Biochemist: The target is an HPt domain-containing protein from Desulfovibrionales: MLGLFETQARERMVQLKAAQAAWDVTAARLCLHSLVNISGAVHAYGMSEQTKALGDAVKNDDRDMAGQLLEALEREVDLVLRQVVVLLAALAKDPASVWDAVLPD

The starting nanobody, numbered sequentially rather than by an antibody scheme, is: QVQLVESGGGLVQPRGSLRLSCAASGFTDDIVAISWYRQAPGKEREMVSTILFRLSMKNYSDSVKGRFTISRDNAKNTVYLHMNSLKPEDTAVYYCNAFTEDGNPWGQGTQVTVSS

Backbone model:
């Protein structure tokens, strides 16, 4: 799951950046839908919320806000991917370790 | 660079409670995880608990599960280790360690002593 997340997240971010540069709203919304789903599956709630906010800006045709939110999302995705590396290394060292979700409140 | 400062250690009676703090400063937005480790005299440093910042997950070593709770201040710069039902075996220097882009800095450590 985590290895698939990394591949999918990197691919979708490349596609999203291209779609936003061209202001291809249909392509951007497809990428954002995928990013919401994969971020939720790994409990990356900060990434999921930023992705939803960007989706709203795209839906509302707010290009300036969408540009700002894309920059923030790109940074958050990079930090999530660094976190995935940490978790994969920990699981390789102790495959029996149990990781519990931290609820967002 | 990220700097970590532990605090909250001290002398406590068995079955007592203590809260350790790990305060981060510097380029803290790049922190992706913080772990608590401990080292008792003559023993190797061991992981106690880890909290992930981006994947919203945490874990505990078997020896502290059910007794210790790791948490993070929503303002982001401090991680806590809430230690309950303390035992003499918990006596150690407790260190926090951050996982960042630029490295994995350690704090100076804080001594926890549980009287026998």
């Amino acid at each position: 799951m985590l290895g698939l997340f990394e591949t999918q997240a990197r691919e979708r971010m490349v596609q999203l950046k291209a779609a936003q540069a061209a202001w291809d709203v249909t392509a951007a919304r497809l990428c954002l839908h995928s990013l919401v789903n994969i971020s939720g599956a790994v409990h990356a709630y900060g990434m999921s919320e930023q992705t939803k906010a960007l989706g709203d800006a795209v839906k509302n045709d707010d290009r300036d806000m969408a540009g700002q939110l894309l920059e923030a999302l790109e940074r958050e995705v990079d930090l999530v991917l660094r976190q995935v590396v940490v978790l994969l290394a920990a699981l390789a060292k102790d495959p029996a370790s149990v990781w519990d979700a931290v609820l967002p409140d | 660079q990220v700097q970590l400062v532990e605090s909250g250690g001290g002398l406590v009676q068995p079955r007592g409670s203590l809260r350790l703090s790990c305060a981060a400063s510097g380029f803290t937005d790049d922190i992706v995880a913080i772990s608590w480790y401990r080292q008792a005299p003559g023993k190797e440093r061991e992981m106690v608990s880890t909290i992930l910042f981006r994947l919203s997950m945490k874990n505990y070593s078997d020896s502290v599960k059910g007794r210790f709770t790791i948490s993070r201040d929503n303002a982001k710069n401090t991680v806590y280790l809430h230690m309950n039902s303390l035992k003499p075996e918990d006596t150690a220097v407790y260190y926090c360690n951050a996982f960042t882009e630029d490295g994995n800095p350690w704090g100076q450590g804080t001594q926890v002593t549980v009287s026998s």

Structural biologist: Every structure and binding outcome here is a computer prediction, not a measurement.

Biochemist: What happens with the binder's leucine 52 to aspartate and arginine 54 to valine?

Structural biologist: The calculation strongly disfavors this mutant, and finds no reliable pose. In the starting binder's CDR2, Leu52 rests against target Gln83, Leu87 and Trp99, while Arg54 forms a salt bridge with target Glu76 and lies along Leu79, Val80 and Gln83. Putting charge on a greasy patch and removing a charge pair could both hurt.

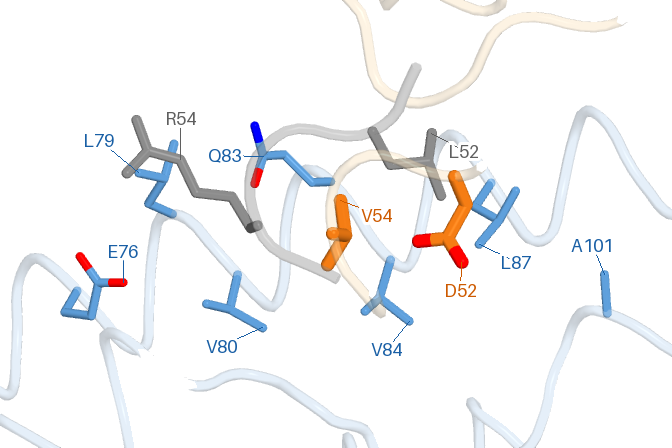
Leucine 52 to aspartate and arginine 54 to valine near target Glu76, Gln83 and Leu87, with old side chains gray, new ones orange and target residues blue. The close-ups each come from a single predicted structure, whose polar contacts are dashed; only those that persist from model to model count as bonds in the text.

Biochemist: And leucine 52 to glutamate with asparagine 59 to phenylalanine?

Structural biologist: Also strongly disfavored, with no dependable placement. Both original side chains touch target Trp99. Another acid beside that ring may be costly, though the bulk of phenylalanine could contribute.

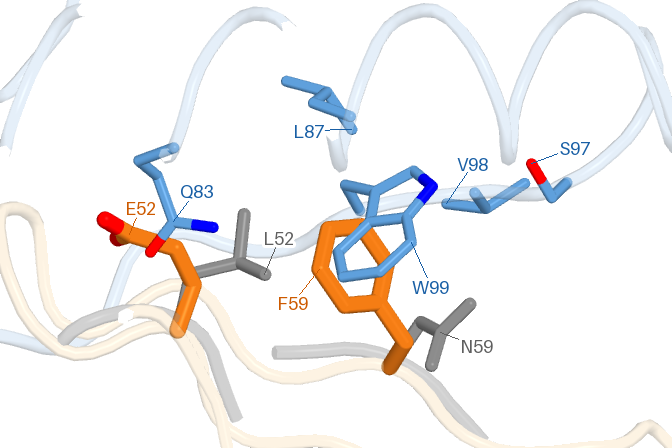
Leucine 52 to glutamate and asparagine 59 to phenylalanine, overlaid on the earlier pose near target Leu87 and Trp99.

Biochemist: How about phenylalanine 53 to alanine and serine 56 to asparagine?

Structural biologist: The calculation disfavors the pair and leaves the pose uncertain. Binder Phe53 hydrogen-bonds to target Gln83 through its backbone. Binder Ser56 touches target Tyr45 and hydrogen-bonds to the backbones of His43 and Val102, a niche that may be too snug for asparagine.

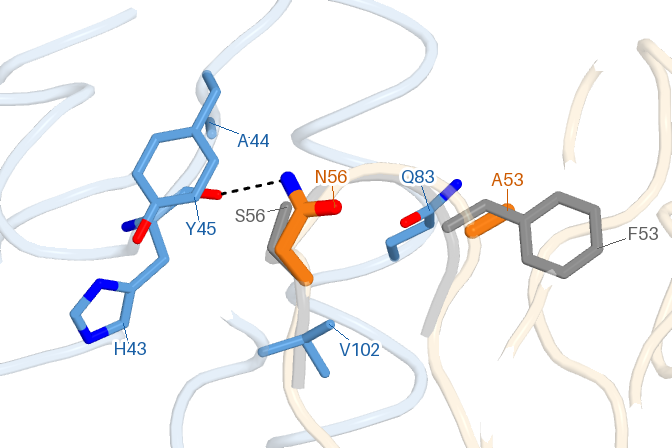
Phenylalanine 53 to alanine and serine 56 to asparagine beside target His43, Tyr45 and Gln83.

Biochemist: Methionine 57 to tryptophan with asparagine 59 to leucine?

Structural biologist: That mutant is disfavored and has no convincing pose. Binder Met57 sits against target His43 and Trp99, and binder Asn59 shares that tryptophan. A rigid indole might crowd the spot, but I can't separate the swaps.

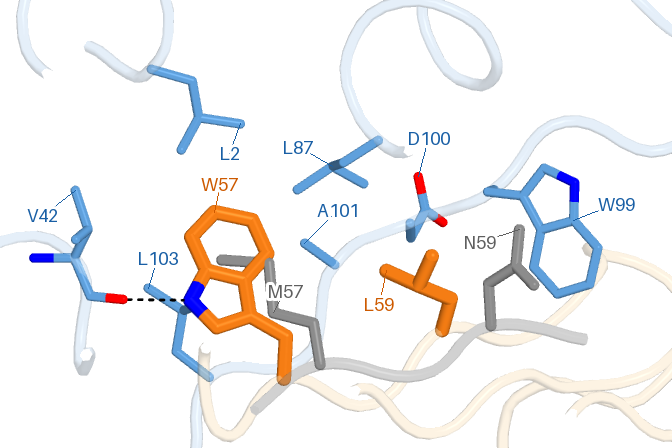
Methionine 57 to tryptophan and asparagine 59 to leucine near target Val42 and Trp99.

Biochemist: What about valine 32 to threonine in CDR1 and glutamate 101 to aspartate in CDR3?

Structural biologist: The calculation is indifferent, so the start remains the running best. Threonine keeps the backbone hydrogen bond to target Gln83 but loses valine's packing on Leu79 and Gln83. Aspartate packs less against target Arg82 yet preserves the salt bridge. Those polar links may matter more than the lost packing.

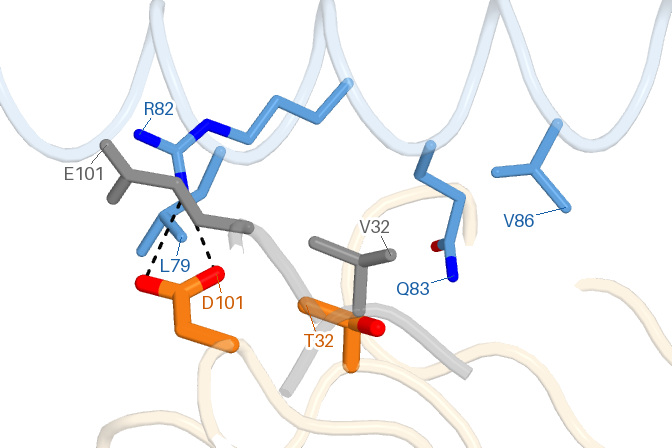
Valine 32 to threonine and glutamate 101 to aspartate with target Leu79, Arg82 and Gln83.

Biochemist: Serine 56 to proline and methionine 57 to glycine?

Structural biologist: Disfavored, and the binder can't be placed with confidence. Proline lacks serine's hydroxyl and backbone NH, which could undo the bonds to target His43 and Val102. Glycine has no side chain to lay against target Trp99.

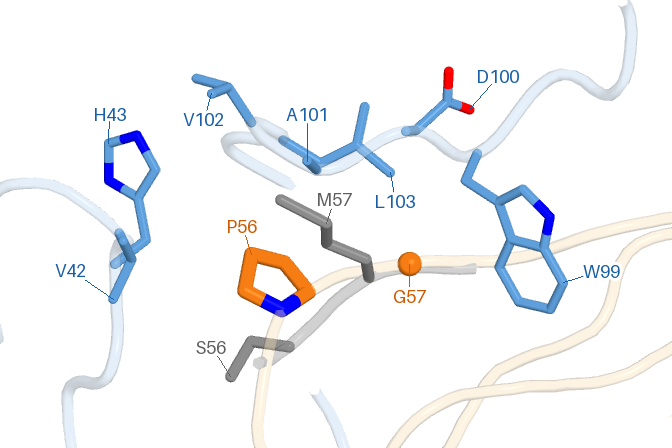
Serine 56 to proline and methionine 57 to glycine near target His43, Trp99 and Val102.

Biochemist: How do valine 32 to isoleucine and lysine 58 to proline fare?

Structural biologist: They are neither favored nor disfavored, and aren't kept. The pose shifts, and both new residues only graze the target. Binder position 58 loses its backbone bond to target Asp100 and its packing on Val102. Meanwhile binder Asp29, Ile31 and Ala33 gain contacts with target Leu79, Gln83 and Val102, respectively, perhaps offsetting the losses in CDR2.

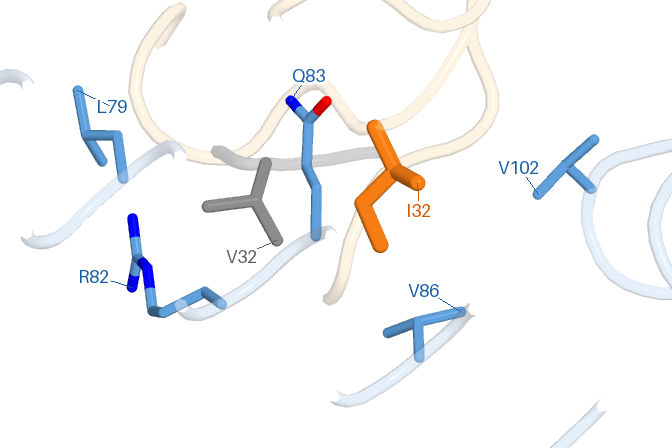
Valine 32 to isoleucine beside target Leu79, Gln83 and Val86.

Biochemist: Aspartate 29 to phenylalanine with arginine 54 to serine?

Structural biologist: This one is disfavored by the calculation, with no trustworthy pose. Binder Asp29 only brushes target Leu79, so I suspect the other swap more: serine has neither the charge to pair with target Glu76 nor the length to cover Leu79 and Val80.

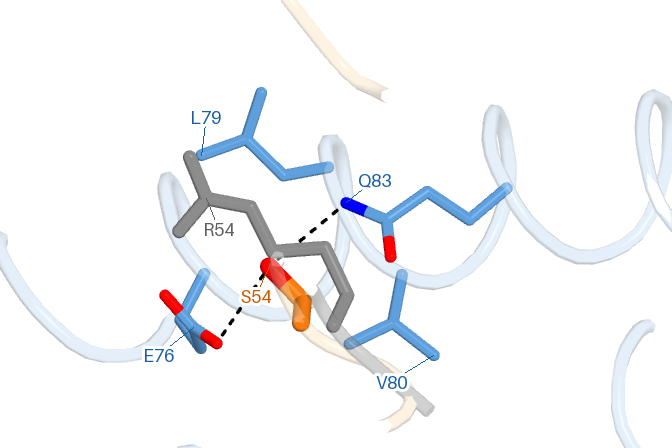
Arginine 54 to serine near target Glu76, Leu79 and Val80.

Biochemist: And lysine 58 to phenylalanine with asparagine 59 to isoleucine?

Structural biologist: The calculation strongly disfavors them and settles on no clear pose. The originals lie along target Trp99, Asp100 and Val102. Since position 58 tolerated proline, losing lysine is an unlikely explanation by itself. This is another setback involving a hydrophobic residue at binder 59, though always with a second swap.

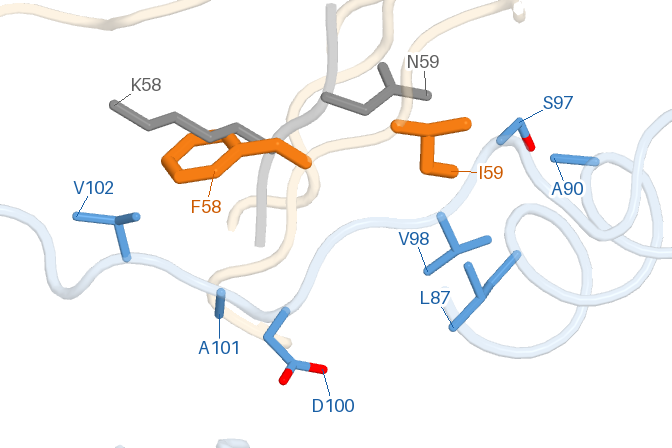
Lysine 58 to phenylalanine and asparagine 59 to isoleucine near target Val98, Asp100 and Val102.

Biochemist: What of leucine 55 to methionine and methionine 57 to lysine?

Structural biologist: This mutant is favored by the calculation and becomes the running best. Binder Met55 gives up target Val42, retains Gln83, Val84 and Leu87, and adds a backbone hydrogen bond to Gln83. Binder Lys57 still packs against target Trp99 and now hydrogen-bonds to His43, while binder Lys58 gains packing on Asp100. Lysine's greasy stem and polar tip plausibly suit that mixed surface, but either swap could be responsible.

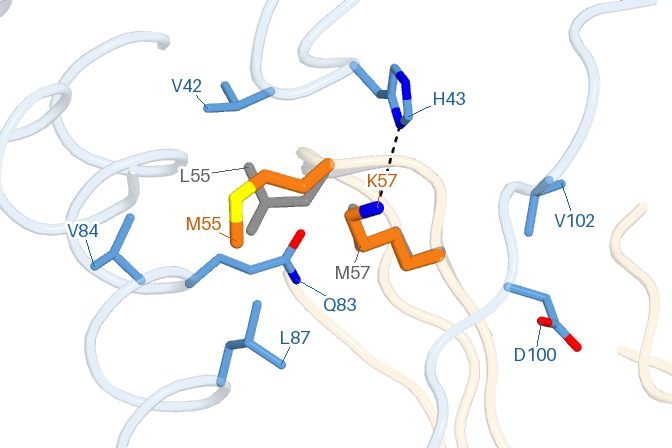
Leucine 55 to methionine and methionine 57 to lysine with target His43, Gln83, Val84 and Leu87.

Biochemist: On that background, isoleucine 51 to histidine and lysine 58 to leucine?

Structural biologist: Strongly disfavored, without a credible pose. Both original residues touch target Val102, and Lys58 also bonds to the backbone of target Asp100. Position 51 usually helps fill a nanobody's core, so histidine might disturb the support for CDR2.

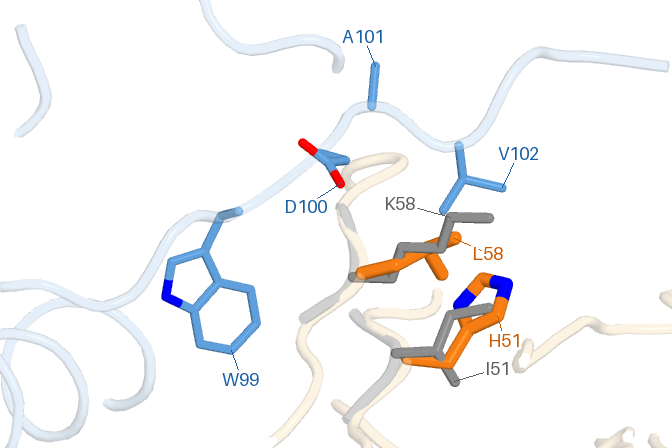
Isoleucine 51 to histidine and lysine 58 to leucine, overlaid on the earlier pose near target Asp100 and Val102.

Biochemist: Aspartate 30 to serine with methionine 55 to leucine?

Structural biologist: The calculation strongly disfavors the combination. Binder Asp30 has a salt bridge to target Arg75, whereas serine makes no lasting contact. The restored Leu55 touches only target Val84, losing Gln83 and Leu87. Leucine reached both in the starting design, so its effect seems to depend on the surrounding sequence.

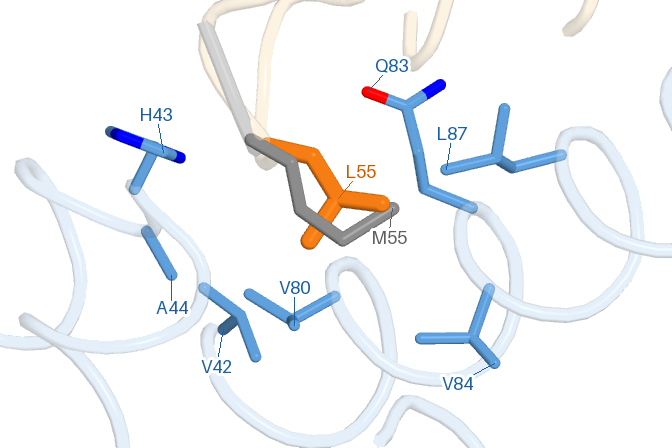
Methionine 55 to leucine near target Gln83, Val84 and Leu87.

Biochemist: Leucine 52 to asparagine and arginine 54 to tyrosine?

Structural biologist: That pairing is heavily disfavored, and its pose is unresolved. Asparagine brings a polar group to target Leu87 and Trp99. Tyrosine offers a surface for packing but no positive charge for target Glu76. Either could account for it.

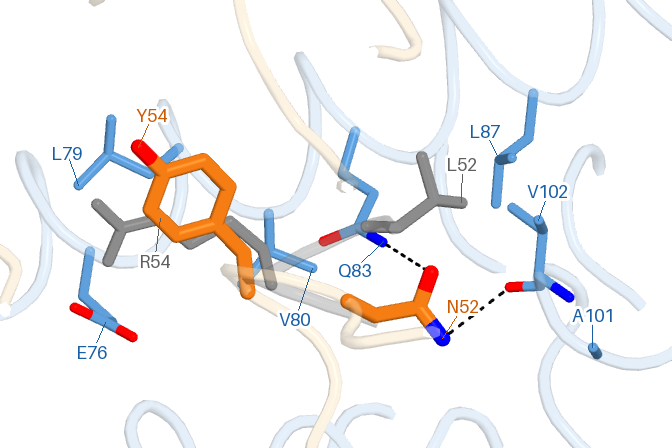
Leucine 52 to asparagine and arginine 54 to tyrosine near target Glu76, Gln83 and Leu87.

Biochemist: How about aspartate 29 to glutamate and lysine 58 to arginine?

Structural biologist: The calculation shows no real preference, so the running best stands. Binder Glu29 skims target Leu79 as aspartate did, and binder Arg58 keeps the Asp100 backbone bond and Val102 packing. The salt bridge from binder Asp30 to target Arg75 disappears without evident cost, suggesting it is dispensable.

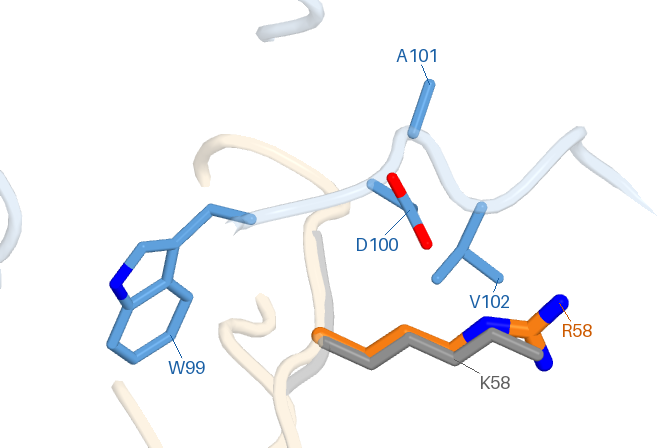
Lysine 58 to arginine beside target Asp100 and Val102.

Biochemist: Arginine 54 to lysine with methionine 55 to isoleucine?

Structural biologist: Conservative as they look, they are strongly disfavored, and no firm pose emerges. Lysine keeps the charge but may not reproduce arginine's reach and geometry at target Glu76. Isoleucine branches close to the backbone and may fit against target Gln83 and Val84 less readily than flexible methionine.

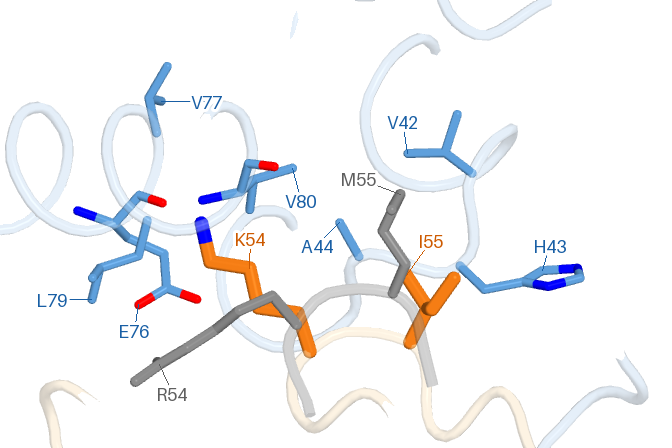
Arginine 54 to lysine and methionine 55 to isoleucine, overlaid on the earlier pose near target Glu76, Leu79 and Val80.

Biochemist: And leucine 52 to glycine with phenylalanine 99 to leucine?

Structural biologist: The calculation favors this mutant, making it the running best. The pose shifts, and binder Gly52 gives up leucine's packing, merely brushing target Val102. In CDR3, binder Phe99 touched only target Val86, but Leu99 reaches Val86, Leu87, Ala90 and Trp99. Binder Val32 gains target Val86, Ala33 gains Trp99, and Ile31 takes over Val32's backbone bond to Gln83, while the Arg75 salt bridge goes.

Glycine may make room for CDR3 to cover the hydrophobic patch, though neither swap is seen alone. If so, the earlier trouble at binder 52 could reflect polar side chains more than the loss of leucine.

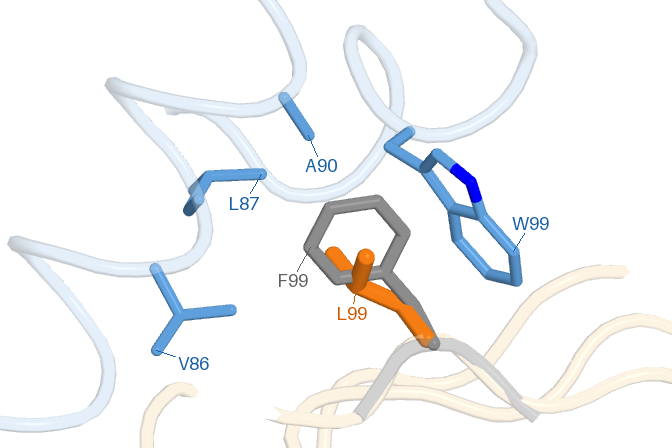
Phenylalanine 99 to leucine, with the old binder overlaid on the new pose, against target Val86, Leu87, Ala90 and Trp99.

Biochemist: Which design is best overall?

Structural biologist: That one, carrying Gly52, Met55, Lys57 and Leu99. The calculation strongly favors it over the start, although its predicted interface is only moderately confident.

Its sequence is: QVQLVESGGGLVQPRGSLRLSCAASGFTDDIVAISWYRQAPGKEREMVSTIGFRMSKKNYSDSVKGRFTISRDNAKNTVYLHMNSLKPEDTAVYYCNALTEDGNPWGQGTQVTVSS

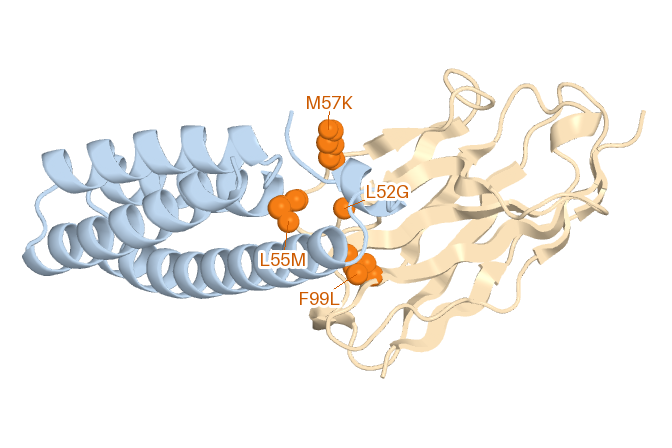
The final complex, with the target pale blue, the binder pale orange and side chains that differ from the start as orange spheres.

Biochemist: So what does this target want from a binder?

Structural biologist: The predictions favor hydrophobic cover on its helices, with charged residues around the edge. Binder Leu99, paired with a tiny residue at 52, covers target Val86, Leu87, Ala90 and Trp99, while flexible Met55 lies on Gln83 and Val84. Binder Ala33, Ser35 and Thr50 also meet target Trp99, and framework Tyr37 and Met47 rest on Val98.

For polar contacts, they favor binder Arg54 facing target Glu76, an acid at 101 facing Arg82, and backbone hydrogen bonds to Gln83. Small Ser56 fits by target His43 and Tyr45, and long, positive Lys57 now reaches target His43, the Leu103 backbone and Asp105.

The predictions argue against replacing binder Arg54, even with lysine, placing acids or asparagine at 52, changing Ser56, or putting large hydrophobic groups at 58 and 59. Because every swap comes with a partner, these remain inferences about individual positions.